Engineer: The target is a carrier domain-containing protein from Burkholderia, possibly just one domain of it.

Target sequence: MGQNSSRVGAAVPLPVPETDNSVAPRTETVIAEIWREVLEVPEVRAQDNFFDLGGHSILLSVVGEHIARRLGKSVALLDMFSHPTVRALARHVDQIPEESADDHAG

Starting minibinder: NEEELEEEIEELEELLEVLENLLEQLERALEEVERSGGGGNSEFPPETYRYIEYERNENREIYRKVREKLREVKKKNQ

In silico complex, binder last:
């Protein structure tokens, strides 16, 4: 009488496509997708505020990991607090170099 | 039931670790904002400092409540 011991088939996340597009609107779409997944809400609009949608700081850390995986950009927690809407965050992310090693003055 | 208590203890301890790491990040973010403008002439919108401070305070309160819960569960396990 076997039980399904595990369905931990690693759902490999979608590979991050390398498109040489540098197109700003794509960042906004990806971030909205990430927020829909992380916040478990059906729709996210460019002007929606992360905290109004039920987000909090633990979920921001998860969002940052998704942005790094899908866009190759490292976004600090402070930057996400400073840009709490999808559009504002997308504009900020577009300004970040893809291979930026976080430069710590210190 | 001993197994259920041990599982709850482990979950609470994991949550405390997450909260400790998050609180450290929030404190560093506050320091960075203060260094940038210190008292209101920051390049950051004033809402940024308030959001971070609010989240830090909320997570400190959650941390305290989780520690208290952990003490209660450990007391039952004795």
């Amino acid at each position: 009488m076997g039980q399904n011991s595990s369905r931990v088939g690693a759902a490999v996340p979608l590979p991050v496509p390398e498109t040489d597009n540098s197109v700003a609107p794509r960042t906004e779409t990806v971030i909205a997708e990430i927020w829909r997944e992380v916040l478990e809400v059906p729709e996210v609009r460019a002007q929606d505020n992360f905290f109004d949608l039920g987000g909090h700081s633990i979920l921001l850390s998860v969002v940052g990991e998704h942005i790094a995986r899908r866009l190759g950009k490292s976004v600090a927690l402070l930057d996400m607090f400073s840009h709490p809407t999808v559009r504002a965050l997308a504009r900020h992310v577009d300004q970040i170099p893809e291979e930026s090693a976080d430069d710590h003055a210190g | 039931n001993e197994e259920e208590l041990e599982e709850e203890i482990e979950e609470l301890e994991e949550l405390l670790e997450v909260l400790e790491n998050l609180l450290e990040q929030l404190e560093r973010a506050l320091e960075e904002v203060e260094r940038s403008g210190g008292g209101g002439n920051s390049e950051f919108p004033p809402e940024t400092y308030r959001y971070i401070e609010y989240e830090r305070n909320e997570n400190r309160e959650i941390y305290r409540k989780v520690r208290e819960k952990l003490r209660e569960v450990k007391k039952k396990n004795q």

What is the site like?

Analyst: It is largely hydrophobic. The target's helices supply F51, S57, I58, L77, L78, F81 and S82, and its loops add N49, H56 and P84. The binder meets it with two helices and the loop between them. All structures and outcomes here come from prediction, with nothing measured.

Engineer: What does L19V+E55K do to the starting design? Binder L19 rests against target I58, while E55 hydrogen-bonds to S57 and touches H56 and F81.

Analyst: Predicted binding is reduced, and the binder has no reliable placement. Lysine cannot accept hydrogen bonds as glutamate does, and valine has less reach, so either could be responsible.

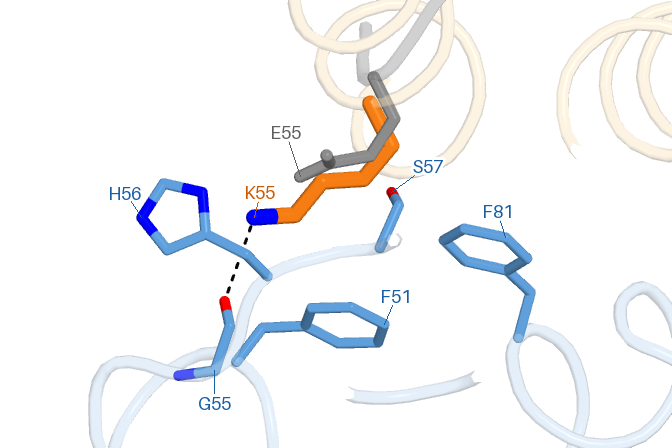
E55K near target H56, S57 and F81, with the old side chain gray, the new one orange and target residues blue. Each close-up shows one of several predicted models, with close polar atoms joined by dashes; a bond that most other predictions lack is treated as absent in the text.

Engineer: And N41S+E55N? Binder N41, in the loop, has no lasting target contact, and E55 again faces S57.

Analyst: This candidate ranks higher and becomes the parent. N55 hydrogen-bonds to target S57, including its backbone, and lies against F81, while binder L26 gains contact with S57. A shorter, neutral amide may fit better here, though S41, still off the interface, could contribute.

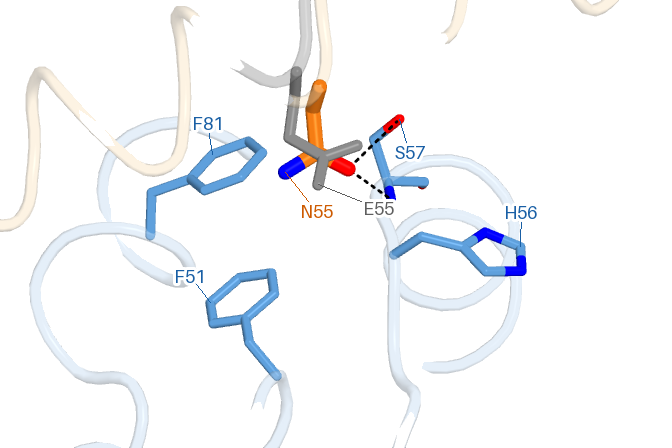
E55N beside target H56, S57 and F81.

Engineer: What about L26V+A29V+P45D? Binder L26 contacts target S57, L77 and F81, A29 meets L78, and P45 grazes S82.

Analyst: The modelled interface deteriorates sharply, leaving no dependable pose. Valine might leave a gap at 26 and crowd 29, and its branching suits helices poorly. The loop mutation may matter too.

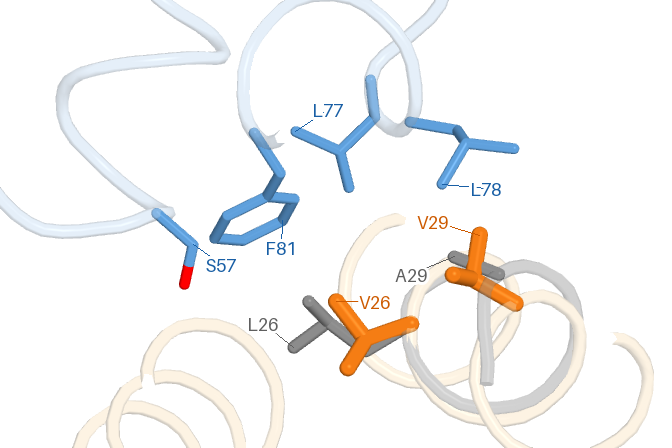
L26V and A29V with target S57, L77, L78 and F81.

Engineer: How does Q25V+E32H fare? In the binder's first helix, Q25 brushes target L77 and E32 lies along L78.

Analyst: It ranks far lower, with the binder's position uncertain. Histidine may not reproduce the packing of glutamate's flexible stem, or valine may weaken the helix.

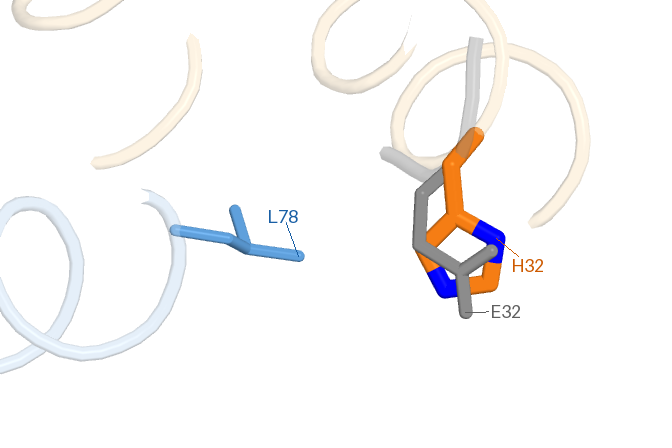
E32H next to target L78.

Engineer: Next is L22F+I52T. Binder L22 sits against target S57 and I58, and I52 against F81.

Analyst: Predicted binding is greatly reduced, and no trustworthy complex emerges. Phenylalanine may be too bulky at 22, while threonine offers F81 less hydrophobic surface.

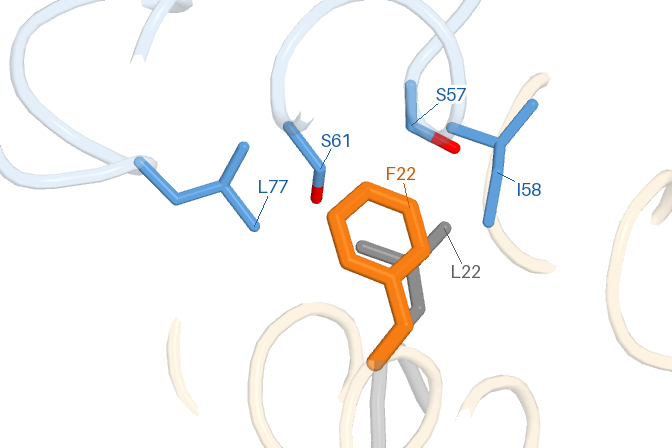
L22F among target S57, I58, S61 and L77.

Engineer: What happens with L26H+E32N+Y51I? Binder L26 reaches target S57, L77 and F81, and E32 touches L78. Y51 hydrogen-bonds to N49 and contacts F51, F81 and P84.

Analyst: The candidate ranks much lower and lacks a settled pose. A polar histidine against L77 and F81 is a plausible cost, but the shorter side chains at 32 and 51 could share the blame.

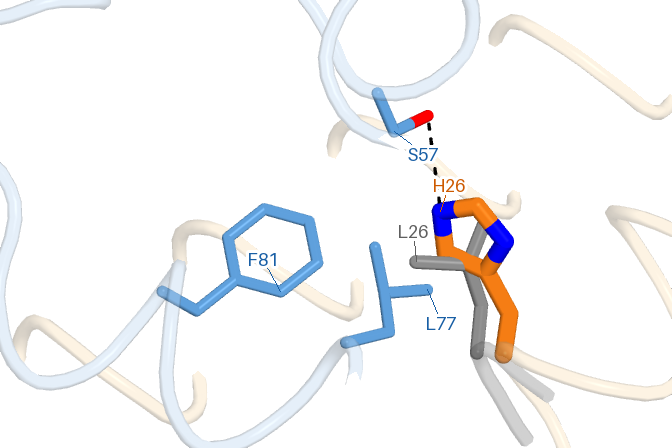
L26H facing target S57, L77 and F81.

Engineer: And L22K+Q25V+T48Q? Binder L22 contacts target S57 and I58, Q25 skims L77, and T48, in the second helix, meets F81 and S82.

Analyst: The modelled interface deteriorates badly, with no reliable docking. Burying lysine's charge beside I58 would be costly, and glutamine may be too long at 48. Neither is isolated from Q25V.

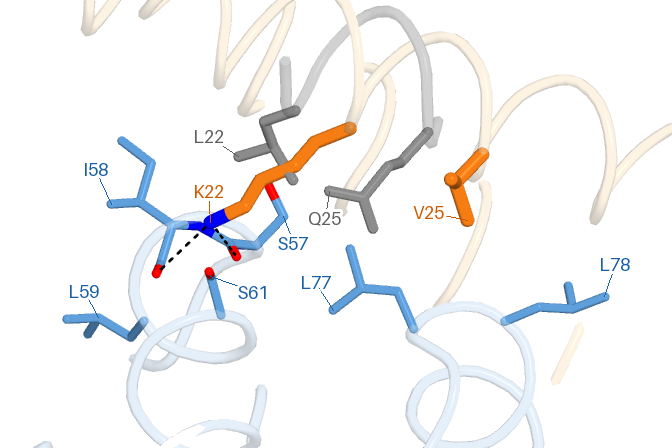
L22K and Q25V near target S57, I58, L77 and L78.

Engineer: What of P45N+Y51I? Binder P45 lightly touches target S82, and Y51 spans N49, F51, F81 and P84.

Analyst: This ranks lower, though a pose survives. I51 keeps target F51 and F81 but loses P84 and the N49 hydrogen bond, and N45 makes no steady contact. Binder F44 also leaves L78, and T48 leaves S82. Losing tyrosine's reach, proline's rigidity or both probably loosens this end.

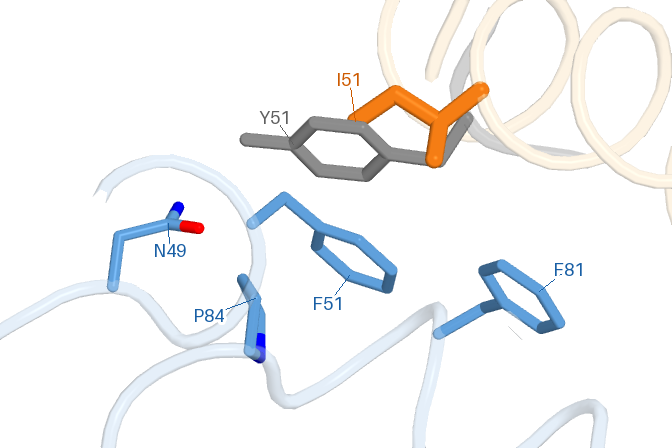
Y51I with target N49, F51, F81 and P84.

Engineer: How about L22I+T48D? Binder L22 borders target S57 and I58, and T48 borders F81 and S82.

Analyst: Predicted binding is strongly reduced, and the pose is unresolved. Isoleucine changes shape but stays hydrophobic, whereas aspartate puts a charge beside F81, making T48D the likelier suspect.

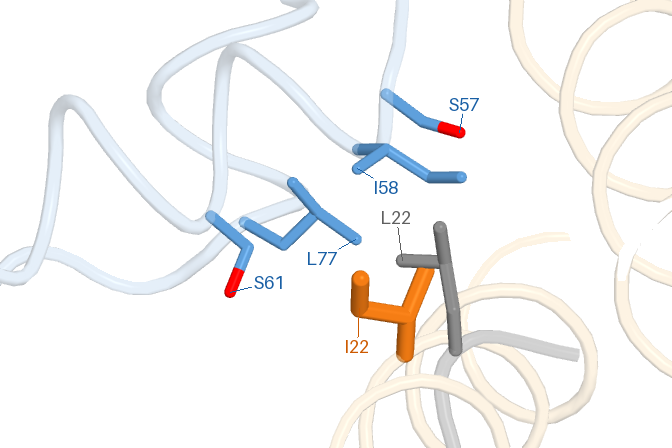
L22I near target S57, I58 and L77.

Engineer: Then T48S+I52T? Both binder residues touch target F81, and T48 also reaches S82.

Analyst: It ranks far below the parent, without a credible placement. Each mutation removes nonpolar bulk, which suggests that F81 needs close cover from this helix.

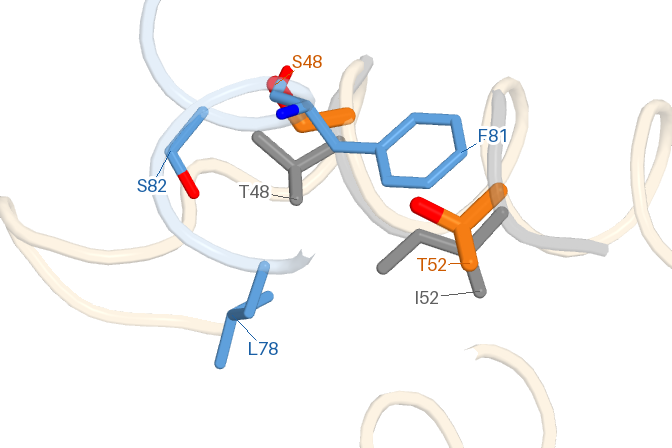
T48S and I52T, overlaid on the parent's pose, with target L78, F81 and S82.

Engineer: What comes of L22M+L26Q+V33Y? Binder L22 meets target S57 and I58, L26 meets S57, L77 and F81, and V33 just reaches L78.

Analyst: The modelled interface deteriorates severely, and no pose is dependable. Glutamine brings a polar group to a hydrophobic patch, much as histidine does, although methionine's shape or tyrosine's bulk could also interfere.

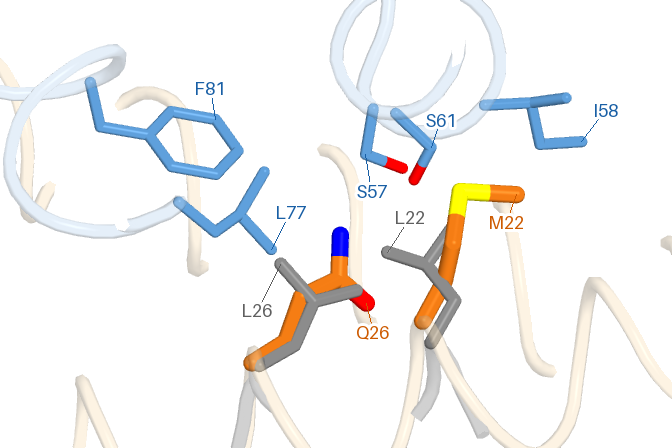
L22M and L26Q, overlaid on the parent's pose, with target S57, I58, L77 and F81.

Engineer: And L22N+A29I+N55T? Binder L22 touches target S57 and I58, A29 touches L78, and N55 hydrogen-bonds to S57 beside F81.

Analyst: This candidate ranks far lower, its docking uncertain. Threonine may be too short to reach S57, asparagine is a poor partner for I58, and isoleucine could crowd L78.

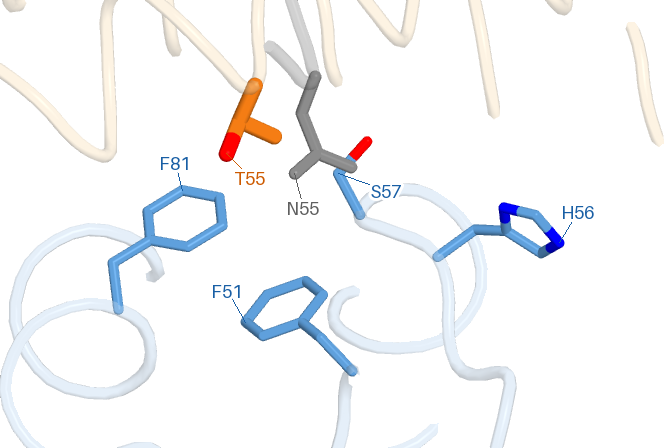
N55T near target H56, S57 and F81.

Engineer: What does Q25M+Y51F give? Binder Q25 grazes target L77, and Y51 hydrogen-bonds to N49 amid F51, F81 and P84.

Analyst: Predicted binding is much reduced, with no convincing pose. Phenylalanine lacks the hydroxyl for N49, but so does isoleucine, and P45N+Y51I keeps a pose. That loss alone seems insufficient, so Q25M may contribute.

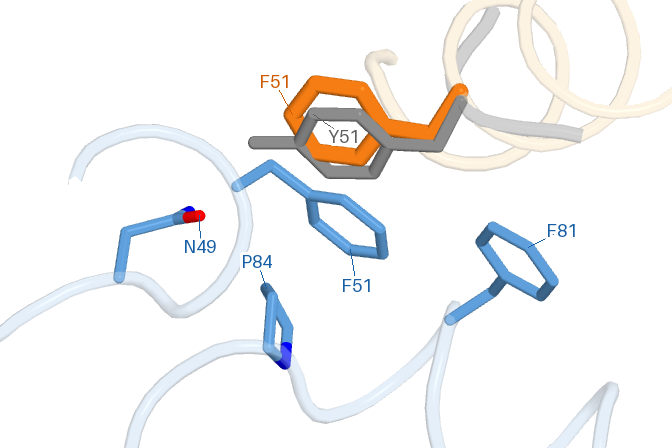
Y51F among target N49, F51, F81 and P84.

Engineer: Now G38A+N59D+V66S. In the parent, binder N59 only skims target S57, and G38 and V66 make no steady target contact.

Analyst: Predicted binding is greatly improved, and this becomes the parent. D59 hydrogen-bonds to S57, plausibly because a carboxylate is a stronger acceptor than an amide. A38 and S66 stay off the interface, but alanine could steady the end of the first helix, so D59 cannot take sole credit.

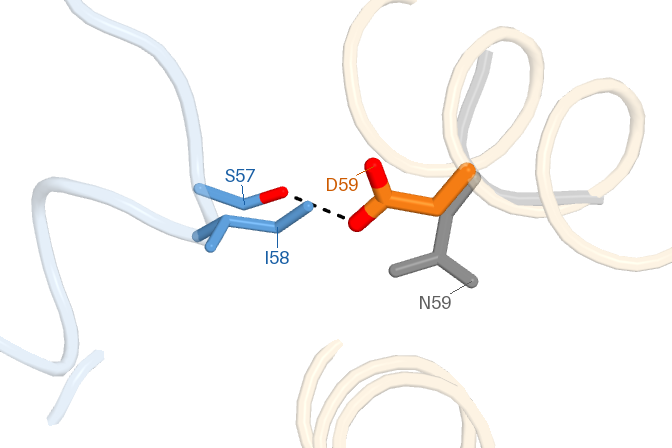
N59D beside target S57 and I58.

Engineer: How does E34A+F44Y compare? Binder E34 has no lasting target contact, and F44, in the loop, rests against target L78.

Analyst: Predicted binding is essentially unchanged, so the parent stays. Y44 keeps the L78 contact and A34 makes none. The ring apparently serves equally well with an added hydroxyl.

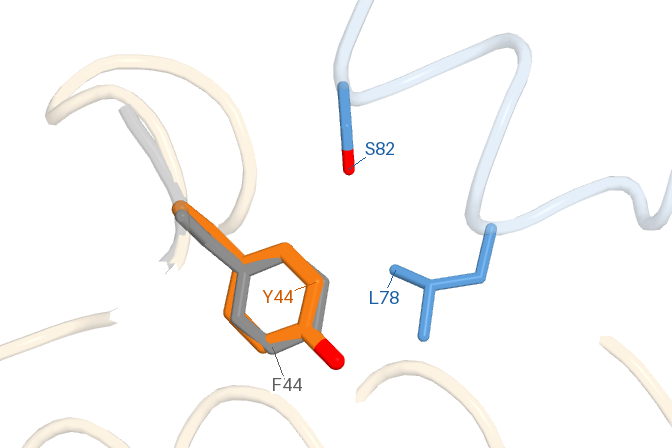
F44Y near target L78 and S82.

Engineer: And L22I+A29D+F44H? Binder L22 contacts target S57 and I58, while A29 and F44 both touch L78.

Analyst: It ranks about level with the parent and is not carried forward. All three keep those contacts. Binder H44 and T48 gain hydrogen bonds to S82, and V33 settles against L78, while L26 loses S57. Gains and costs may cancel. Tolerance of I22 fits T48D being the earlier problem, though the parent differs.

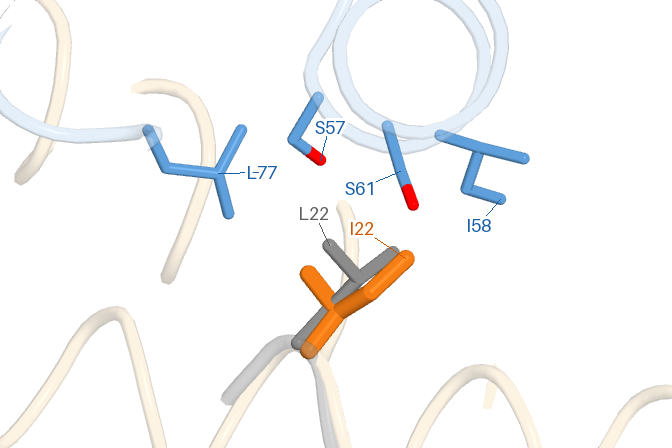
L22I with target S57, I58 and L77.

Engineer: Which design is best overall?

Analyst: The one carrying G38A+N41S+E55N+N59D+V66S. It ranks far above the start, and its interface is predicted with confidence.

Final sequence: NEEELEEEIEELEELLEVLENLLEQLERALEEVERSGAGGSSEFPPETYRYIEYNRNEDREIYRKSREKLREVKKKNQ

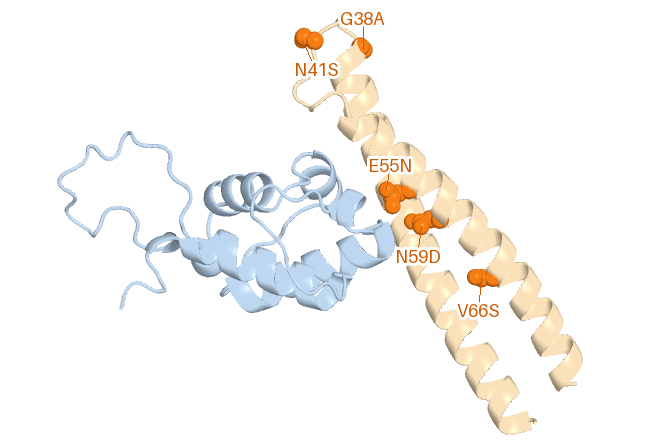
The final complex, target pale blue and binder pale orange, with side chains that differ from the start as orange spheres.

Engineer: What does this target want from a binder?

Analyst: The predictions favor hydrophobic cover for the target's I58, L77, L78 and F81, with hydrogen bonds at the margins. On the binder's first helix, that means leucine at 19 and 26 and leucine or perhaps isoleucine at 22, with A29 and E32 along L78. On the second, T48 and I52 cover F81, Y51 links F51, F81 and P84 while bonding to N49, and the short acceptors N55 and D59 engage S57. Loop position 44 accepts several aromatic rings, and 29 can take aspartate in at least one combination.

The predictions argue against polar or aromatic replacements at 22, polar or smaller ones at 26, less nonpolar surface at 48 and 52, lysine or threonine at 55, and replacing Q25 or Y51. Because the mutations come in groups, each of these preferences remains an inference.